# Fitting a minibinder helix to a SiaC family protein

A site that sets hydrophobic side chains among charged ones poses a chemical problem: a binder must cover the nonpolar surface without leaving buried charges unpaired. The target here, a SiaC family regulatory phosphoprotein domain-containing protein from Synechococcales, presents such a site. All structures and binding outcomes below come from computed models, not measurements.

Target sequence: MMKPPERLSDSPSVSPSSTTTSDLNLAPTSSSPYVRGDWQMGRLSMAGESYPENAHELFDQVISWVCAYLNETSKPLDVELQLAYLNTSSVRGMIEIFDAIQEASDGGRELTVTWLWDEGNHRSLEMGEEFKEDYTFPFDIRMV

Starting binder: LEQVASDINYTPFKIVRLQWKYRKEKAAKRADYGVLRSLADQIRENLDKLAALKKLYAYLAANQ

Computed backbone of the complex, before any changes:
Amino acid sequence: MMKPPERLSDSPSVSPSSTTTSDLNLAPTSSSPYVRGDWQMGRLSMAGESYPENAHELFDQVISWVCAYLNETSKPLDVELQLAYLNTSSVRGMIEIFDAIQEASDGGRELTVTWLWDEGNHRSLEMGEEFKEDYTFPFDIRMV
Amino acid sequence: LEQVASDINYTPFKIVRLQWKYRKEKAAKRADYGVLRSLADQIRENLDKLAALKKLYAYLAANQ
């Protein structure tokens, strides 16, 4: 014999909670890269090609995540980039990210950027080399 | 033809970086005029290069 549903204990008003600083996860599309911001590990990864119709929508999310991480933690940040192509609006977005990294590095934060370029993609290598020239934080260029 | 297309695709990246560096120098408290002139010259050179590359590409594509 089934019992009636149990009585609800009570219904006090309870503050919604449980929102914490979250990871960033953007799936790749045909025109935008995969993006992973791992808050616990202190790692940002981006991979693919970037020529989105709305680069501000993409890069504002990444920049917001980076700035939140740097403002709310004192932990190191490791950035890994495997970017085969960037249109001009994506280049501007990357410069904003690197400028934020440089400012934090000047303030003493441990930061590294690893630029990965695919064998045969010499333009990606050249892009990484030109970015590296503009900054003073550790910036490693590696073929994959 | 492939090399010209590759240069056309890459030259805008160089221009955007140069323009950003120009704006940062211009906004600096004590901007260096020689640096600004050099950056402006490099921007102009790359803009002219891009225009020439597009004309060359159109010529080669029309004459294949």
């Amino acid at each position: 014999m089934m019992k009636p549903p149990e009585r609800l204990s009570d219904s006090p008003s309870v503050s919604p909670s449980s929102t914490t600083t979250s990871d960033l996860n953007l799936a790749p599309t045909s025109s935008s890269p995969y993006v992973r911001g791992d808050w616990q590990m202190g790692r940002l990864s981006m991979a693919g090609e970037s020529y989105p119709e709305n680069a501000h929508e993409l890069f504002d999310q990444v920049i917001s995540w980076v700035c939140a991480y740097l403002n709310e933690t004192s932990k190191p940040l490791d950035v890994e980039l495997q970017l085969a192509y960037l249109n001009t609006s994506s280049v501007r977005g990357m410069i904003e990210i690197f400028d934020a990294i440089q400012e934090a590095s000047d303030g003493g934060r441990e930061l590294t950027v690893t630029w990965l370029w695919d064998e045969g993609n010499h333009r990606s290598l050249e892009m990484g080399e030109e970015f590296k020239e503009d900054y003073t934080f550790p910036f490693d260029i590696r073929m994959v | 033809l492939e090399q010209v297309a590759s240069d056309i695709n890459y030259t805008p990246f160089k221009i955007v970086r140069l323009q950003w560096k120009y704006r940062k120098e211009k906004a600096a408290k004590r901007a260096d005029y020689g640096v600004l002139r050099s950056l402006a010259d490099q921007i102009r050179e790359n803009l002219d290069k891009l225009a020439a590359l597009k004309k060359l590409y159109a010529y080669l594509a029309a004459n294949q």

The 64-residue minibinder meets the target through its first helix. Residues cited from Y85 onward belong to the target, and all others to the binder. Each step modifies the baseline, the best design so far.

## Step 1: S6E + D7Q + R17K + R37E

Binder S6 and D7 engage target R123, R17 forms salt bridges with E130 and D134, and R37 has no lasting contact. The variant's predicted grip loosens, so the baseline stands. K17 keeps both bridges, but E6 and Q7 release R123 and the binder shifts, which may explain the loss.

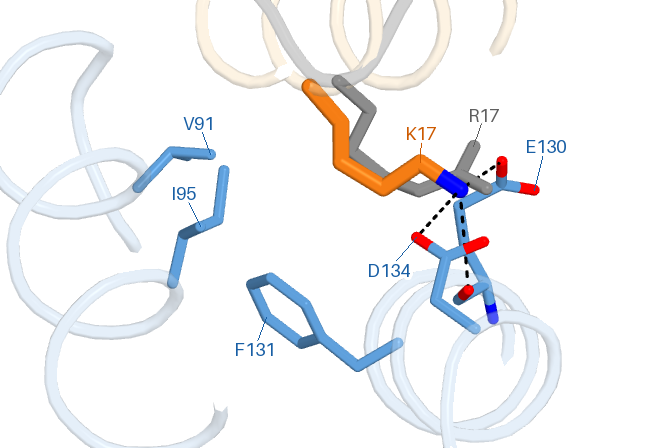
R17K near target E130, F131 and D134, with the old side chain gray, the new one orange and target residues blue. Throughout, dashed lines are the polar contacts of just the one model drawn; the text counts only contacts that most of the models share.

## Step 2: S6D + D7Q + P12Y + F13I

S6 and D7 hold R123, P12 grazes T88, and F13 rests against V91, M127, E130 and F131. The computed consequence for complex formation is a large loss. No reliable binding arrangement emerges, and no single replacement can be blamed.

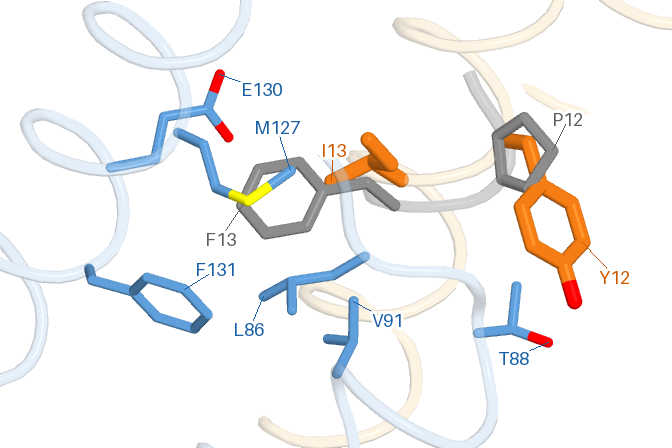
F13I and P12Y overlaid on the baseline pose, near target T88, V91, M127 and F131.

## Step 3: F13K

F13 covers the largely hydrophobic patch around V91, M127 and F131. With F13K, the prediction is that the binder may well bind far more avidly, and this becomes the baseline. K13 lies along Y85, N87, V91 and M127 and hydrogen-bonds to the L86 backbone, while binder N9 gains a bond to Y85. Lysine probably suits this boundary because its hydrocarbon stem covers nonpolar surface while its amine reaches the target's loop.

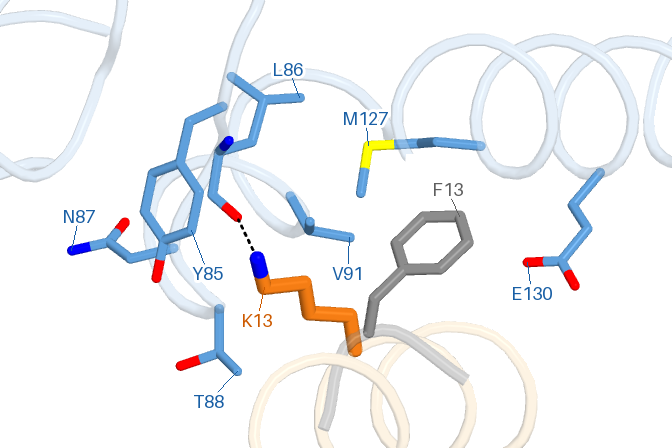
F13K beside target Y85, L86, N87, V91 and M127.

## Step 4: Y10Q

Y10 lies against R123, E126, M127 and E130, hydrogen-bonding to E130 and the M127 backbone. With Y10Q in place, the modelled binder appears to fall far below the baseline. Its placement becomes uncertain, suggesting that a polar amide cannot replace the ring's broad surface.

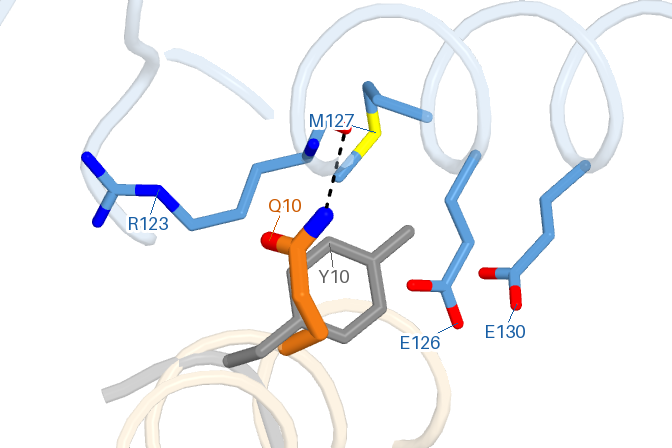
Y10Q beside target R123, E126, M127 and E130.

## Step 5: P12Y + R17N + K21H + K24H

P12 brushes T88, while R17 pairs with E130 and D134, K21 with D134, and K24 with D99. The predicted grip loosens sharply. No dependable complex forms in the model, plausibly because asparagine and mostly neutral histidine cannot sustain those salt bridges.

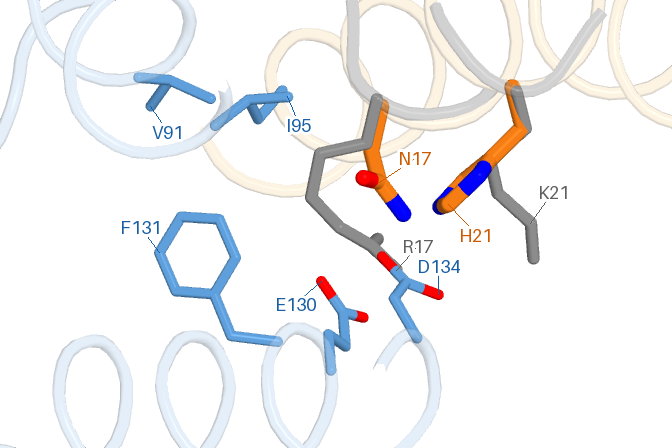
R17N and K21H overlaid on the baseline pose, near target E130, F131 and D134.

## Step 6: Y10R

Y10 spans the target helix from R123 to E130. The expected effect on complex formation is a large loss. R10 forms salt bridges with E126 and E130, but the ring's packing disappears, as does binder D7's bridge to R123. The new charge pairs apparently cannot repay that cost.

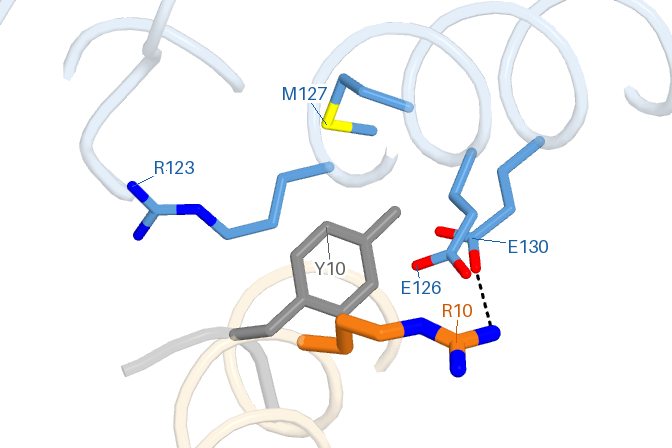
Y10R among target R123, E126, M127 and E130.

## Step 7: Q3E + N9M + V16L + W20Y

Q3 skims R123, N9 bonds to Y85, and V16 touches T88 and R92. W20 covers I95 and E96 and hydrogen-bonds to D99. With these replacements, the modelled binder may well bind far less avidly. It finds no convincing position, leaving the cause unresolved.

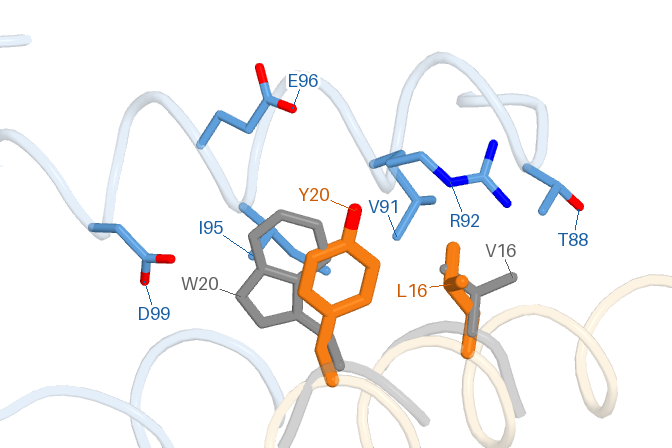
W20Y and V16L near target T88, R92, I95 and D99.

## Step 8: Q3R + S6E + K14Y + W20K

Q3 and K14 only graze R123 and E130, respectively, while S6 bonds to R123 and W20 meets I95, E96 and D99. In the prediction, the variant appears to trail the baseline badly. There is no trustworthy complex from which to read a reason.

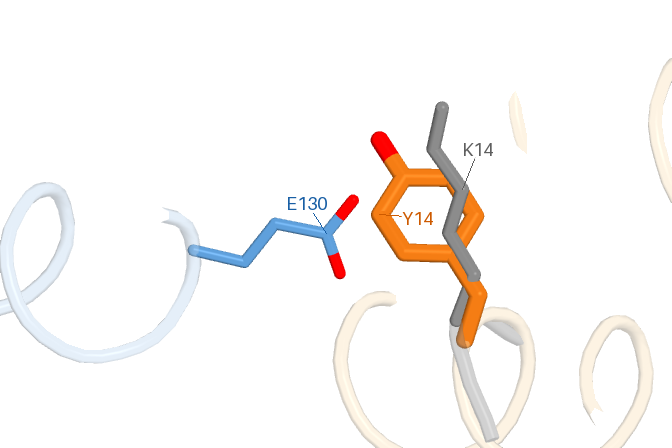
K14Y overlaid on the baseline pose, beside target E130.

## Step 9: R17Y

R17 touches I95 and F131, bonds to the E130 backbone, and pairs with E130 and D134. The predicted grip of the R17Y variant loosens greatly. Docking becomes uncertain, probably because a neutral ring cannot complement the clustered carboxylates.

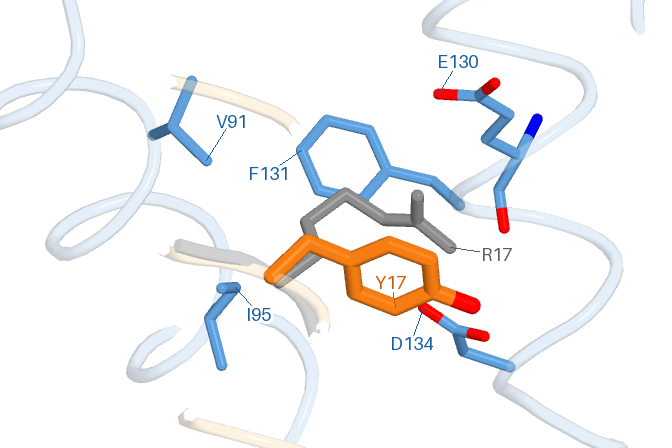
R17Y overlaid on the baseline pose, near target I95, E130, F131 and D134.

## Step 10: Y10F

Besides its ring contacts, Y10 hydrogen-bonds to E130 and the M127 backbone. The computed consequence for binding is a loss. F10 preserves the packing but makes neither bond, suggesting that the hydroxyl contributes in this setting.

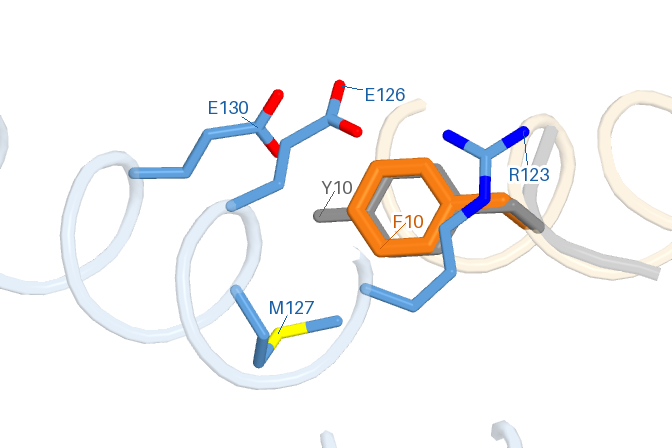
Y10F against target R123, E126, M127 and E130.

## Step 11: V16Q

V16 nestles against T88 and R92. With V16Q, the binder is predicted to bind much less avidly. The model settles on no clear arrangement, so perhaps a longer, polar side chain fits this space poorly.

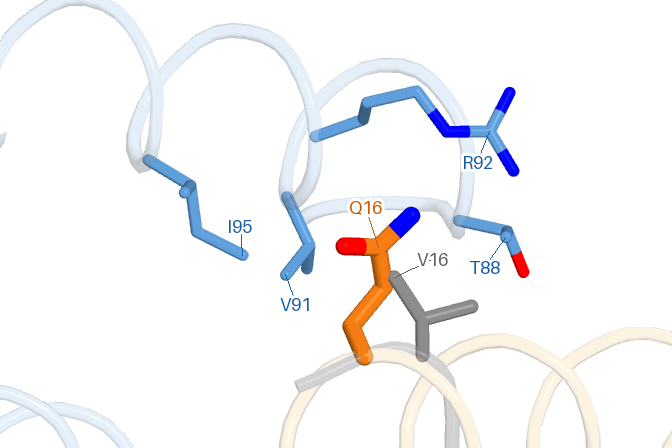
V16Q near target T88, V91, R92 and I95.

## Step 12: K13R

K13 runs past V91 and M127 to bond with the L86 backbone. With K13R in place, the modelled binder appears to underperform the baseline severely. Its position is unresolved. Since the charge is conserved, the bulkier guanidinium group is a likely cause.

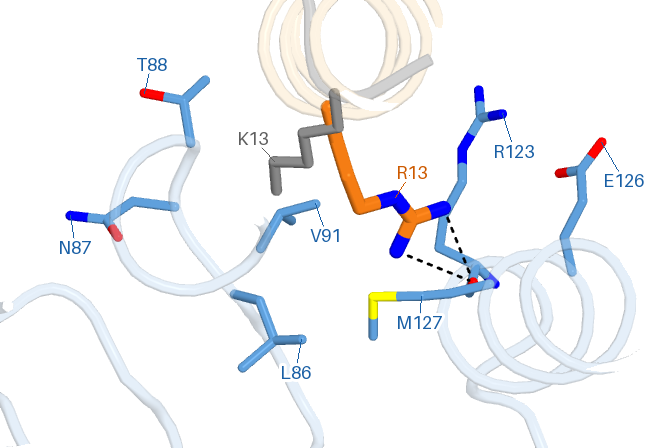
K13R near target L86, N87, V91 and M127.

## Step 13: K13L

K13 contacts both the Y85 to N87 loop and the nonpolar V91 and M127. The computed grip of the K13L variant loosens markedly. L13 touches N87, T88 and V91 but cannot bond to L86, and binder N9 and Y10 lose their bonds to Y85 and M127. Hydrophobicity alone seems insufficient here.

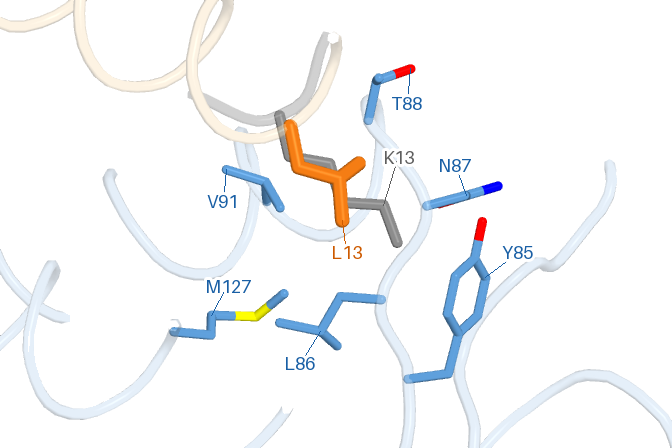
K13L beside target Y85, L86, N87, T88 and V91.

## Step 14: W20S

W20 leans on I95 and E96 and bonds to D99. The predicted consequence for complex formation is a gain, and W20S joins F13K in the baseline. S20 retains only the I95 contact, but binder K24 now packs against D99, and S6 adds a backbone hydrogen bond with R123. Removing the bulky indole may let the helix settle more comfortably.

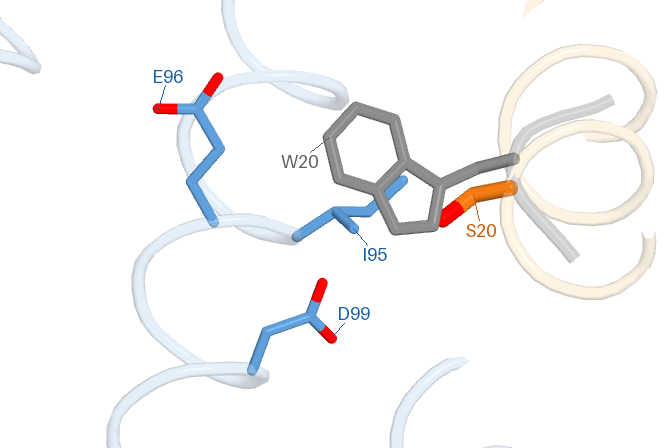
W20S beside target I95, E96 and D99.

## Step 15: K13F

K13 now bonds to Y85 as well as the L86 backbone. With K13F, the modelled binder may well bind less avidly, so lysine stays. F13 returns to the V91, M127 and F131 patch, but the loop bonds from positions 9 and 13 vanish, which probably accounts for the decline.

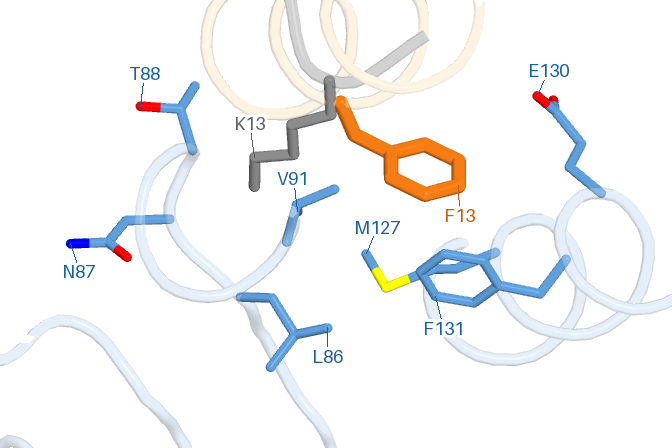
K13F among target L86, V91, M127 and F131.

## Step 16: K24Q

K24 rests against D99 and forms a salt bridge with it. With K24Q in place, the binder is predicted to fall far short of the baseline. No well-defined complex remains. Glutamine can still hydrogen-bond, so the missing charge or shorter reach is probably responsible.

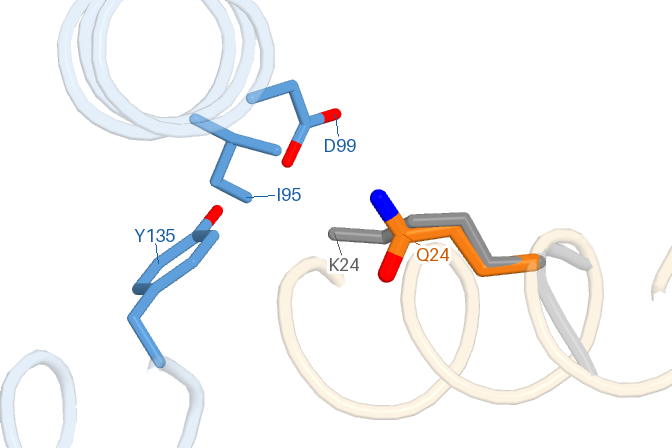
K24Q overlaid on the baseline pose, near target I95, D99 and Y135.

## Step 17: Y10F + P12E + K13F + K14M

Y10 bonds to M127 and E130, P12 grazes T88, K13 bonds to Y85 and L86, and K14 now pairs with E130. The variant's predicted grip tightens, and all four replacements enter the baseline.

F10 lies against R123, E126 and M127, E12 meets T88, F13 covers the hydrophobic patch, and M14 rests on E130. Binder N9 takes over the bond to the L86 backbone, and V16 regains V91. Y10F and K13F were each unfavorable alone, so context evidently matters. Replacing proline may relax the helix while N9 satisfies the loop, but no individual replacement can be credited.

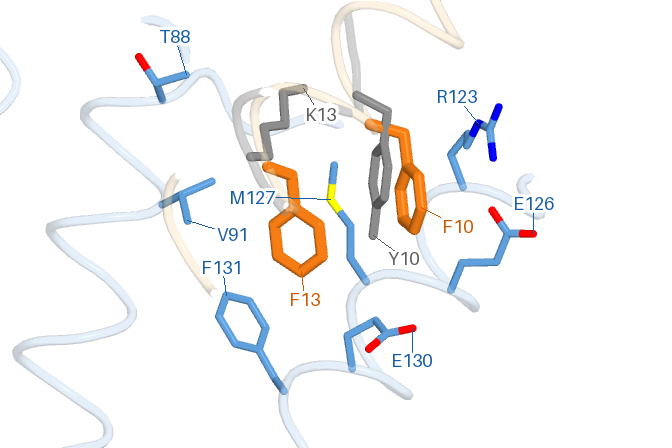
K13F and Y10F near target V91, R123, M127, E130 and F131.

## Step 18: F10Y

F10 contacts R123, E126 and M127. The computed consequence for complex formation is essentially no difference, so F10 stays. Y10 touches the same residues without recovering its earlier hydrogen bonds, which likely explains why the hydroxyl no longer helps.

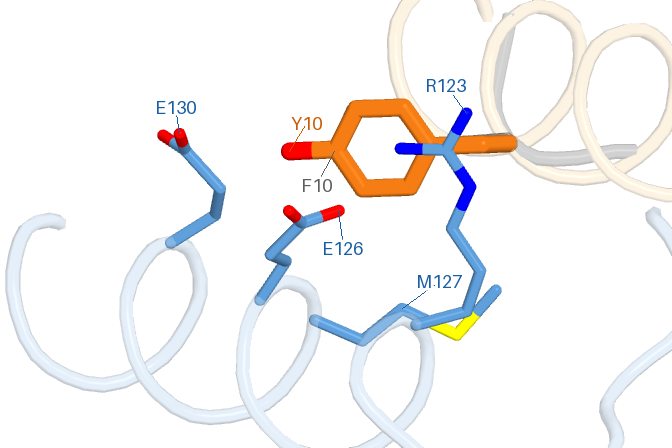
F10Y beside target R123, E126, M127 and E130.

## What this target wants from a binder

The best design is that of step 17, predicted to bind far better than the start. It carries Y10F + P12E + K14M + W20S, with position 13 back at phenylalanine.

Final binder: LEQVASDINFTEFMIVRLQSKYRKEKAAKRADYGVLRSLADQIRENLDKLAALKKLYAYLAANQ

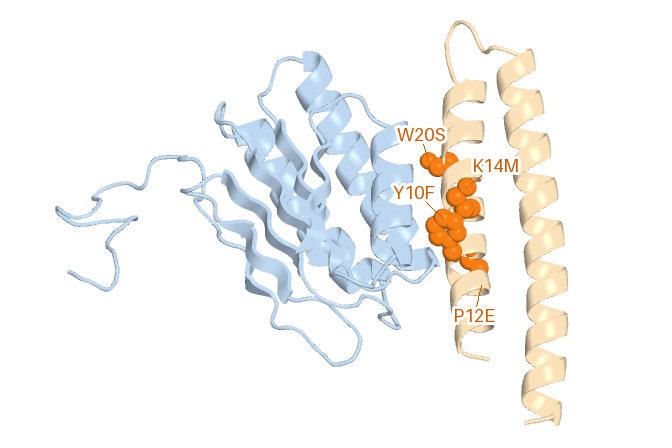
The final complex, with the target pale blue, the binder pale orange and side chains that differ from the start as orange spheres.

The predictions favor a helix with a packed center and charged partners on either side. Position 10 calls for an aromatic ring against target R123, E126 and M127, with a hydroxyl apparently useful only where it can hydrogen-bond. Position 13 favors lysine reaching the L86 backbone, or phenylalanine over V91, M127 and F131 in the company of F10, E12 and M14. Valine is preferred to glutamine at 16, and serine to tryptophan at 20.

Around this center, the favored designs keep binder S6 and D7 on target R123, N9 on the Y85 loop, and positive R17, K21 and K24 facing the acidic E130, D134 and D99. Among these flanking positions, only 17 and 24 are tested individually.

The predictions disfavor removing the ring at 10, placing arginine or leucine at 13, and neutralizing 17 or 24. They also suggest judging each replacement together with its neighbors, since one that is costly alone can belong to a better combination.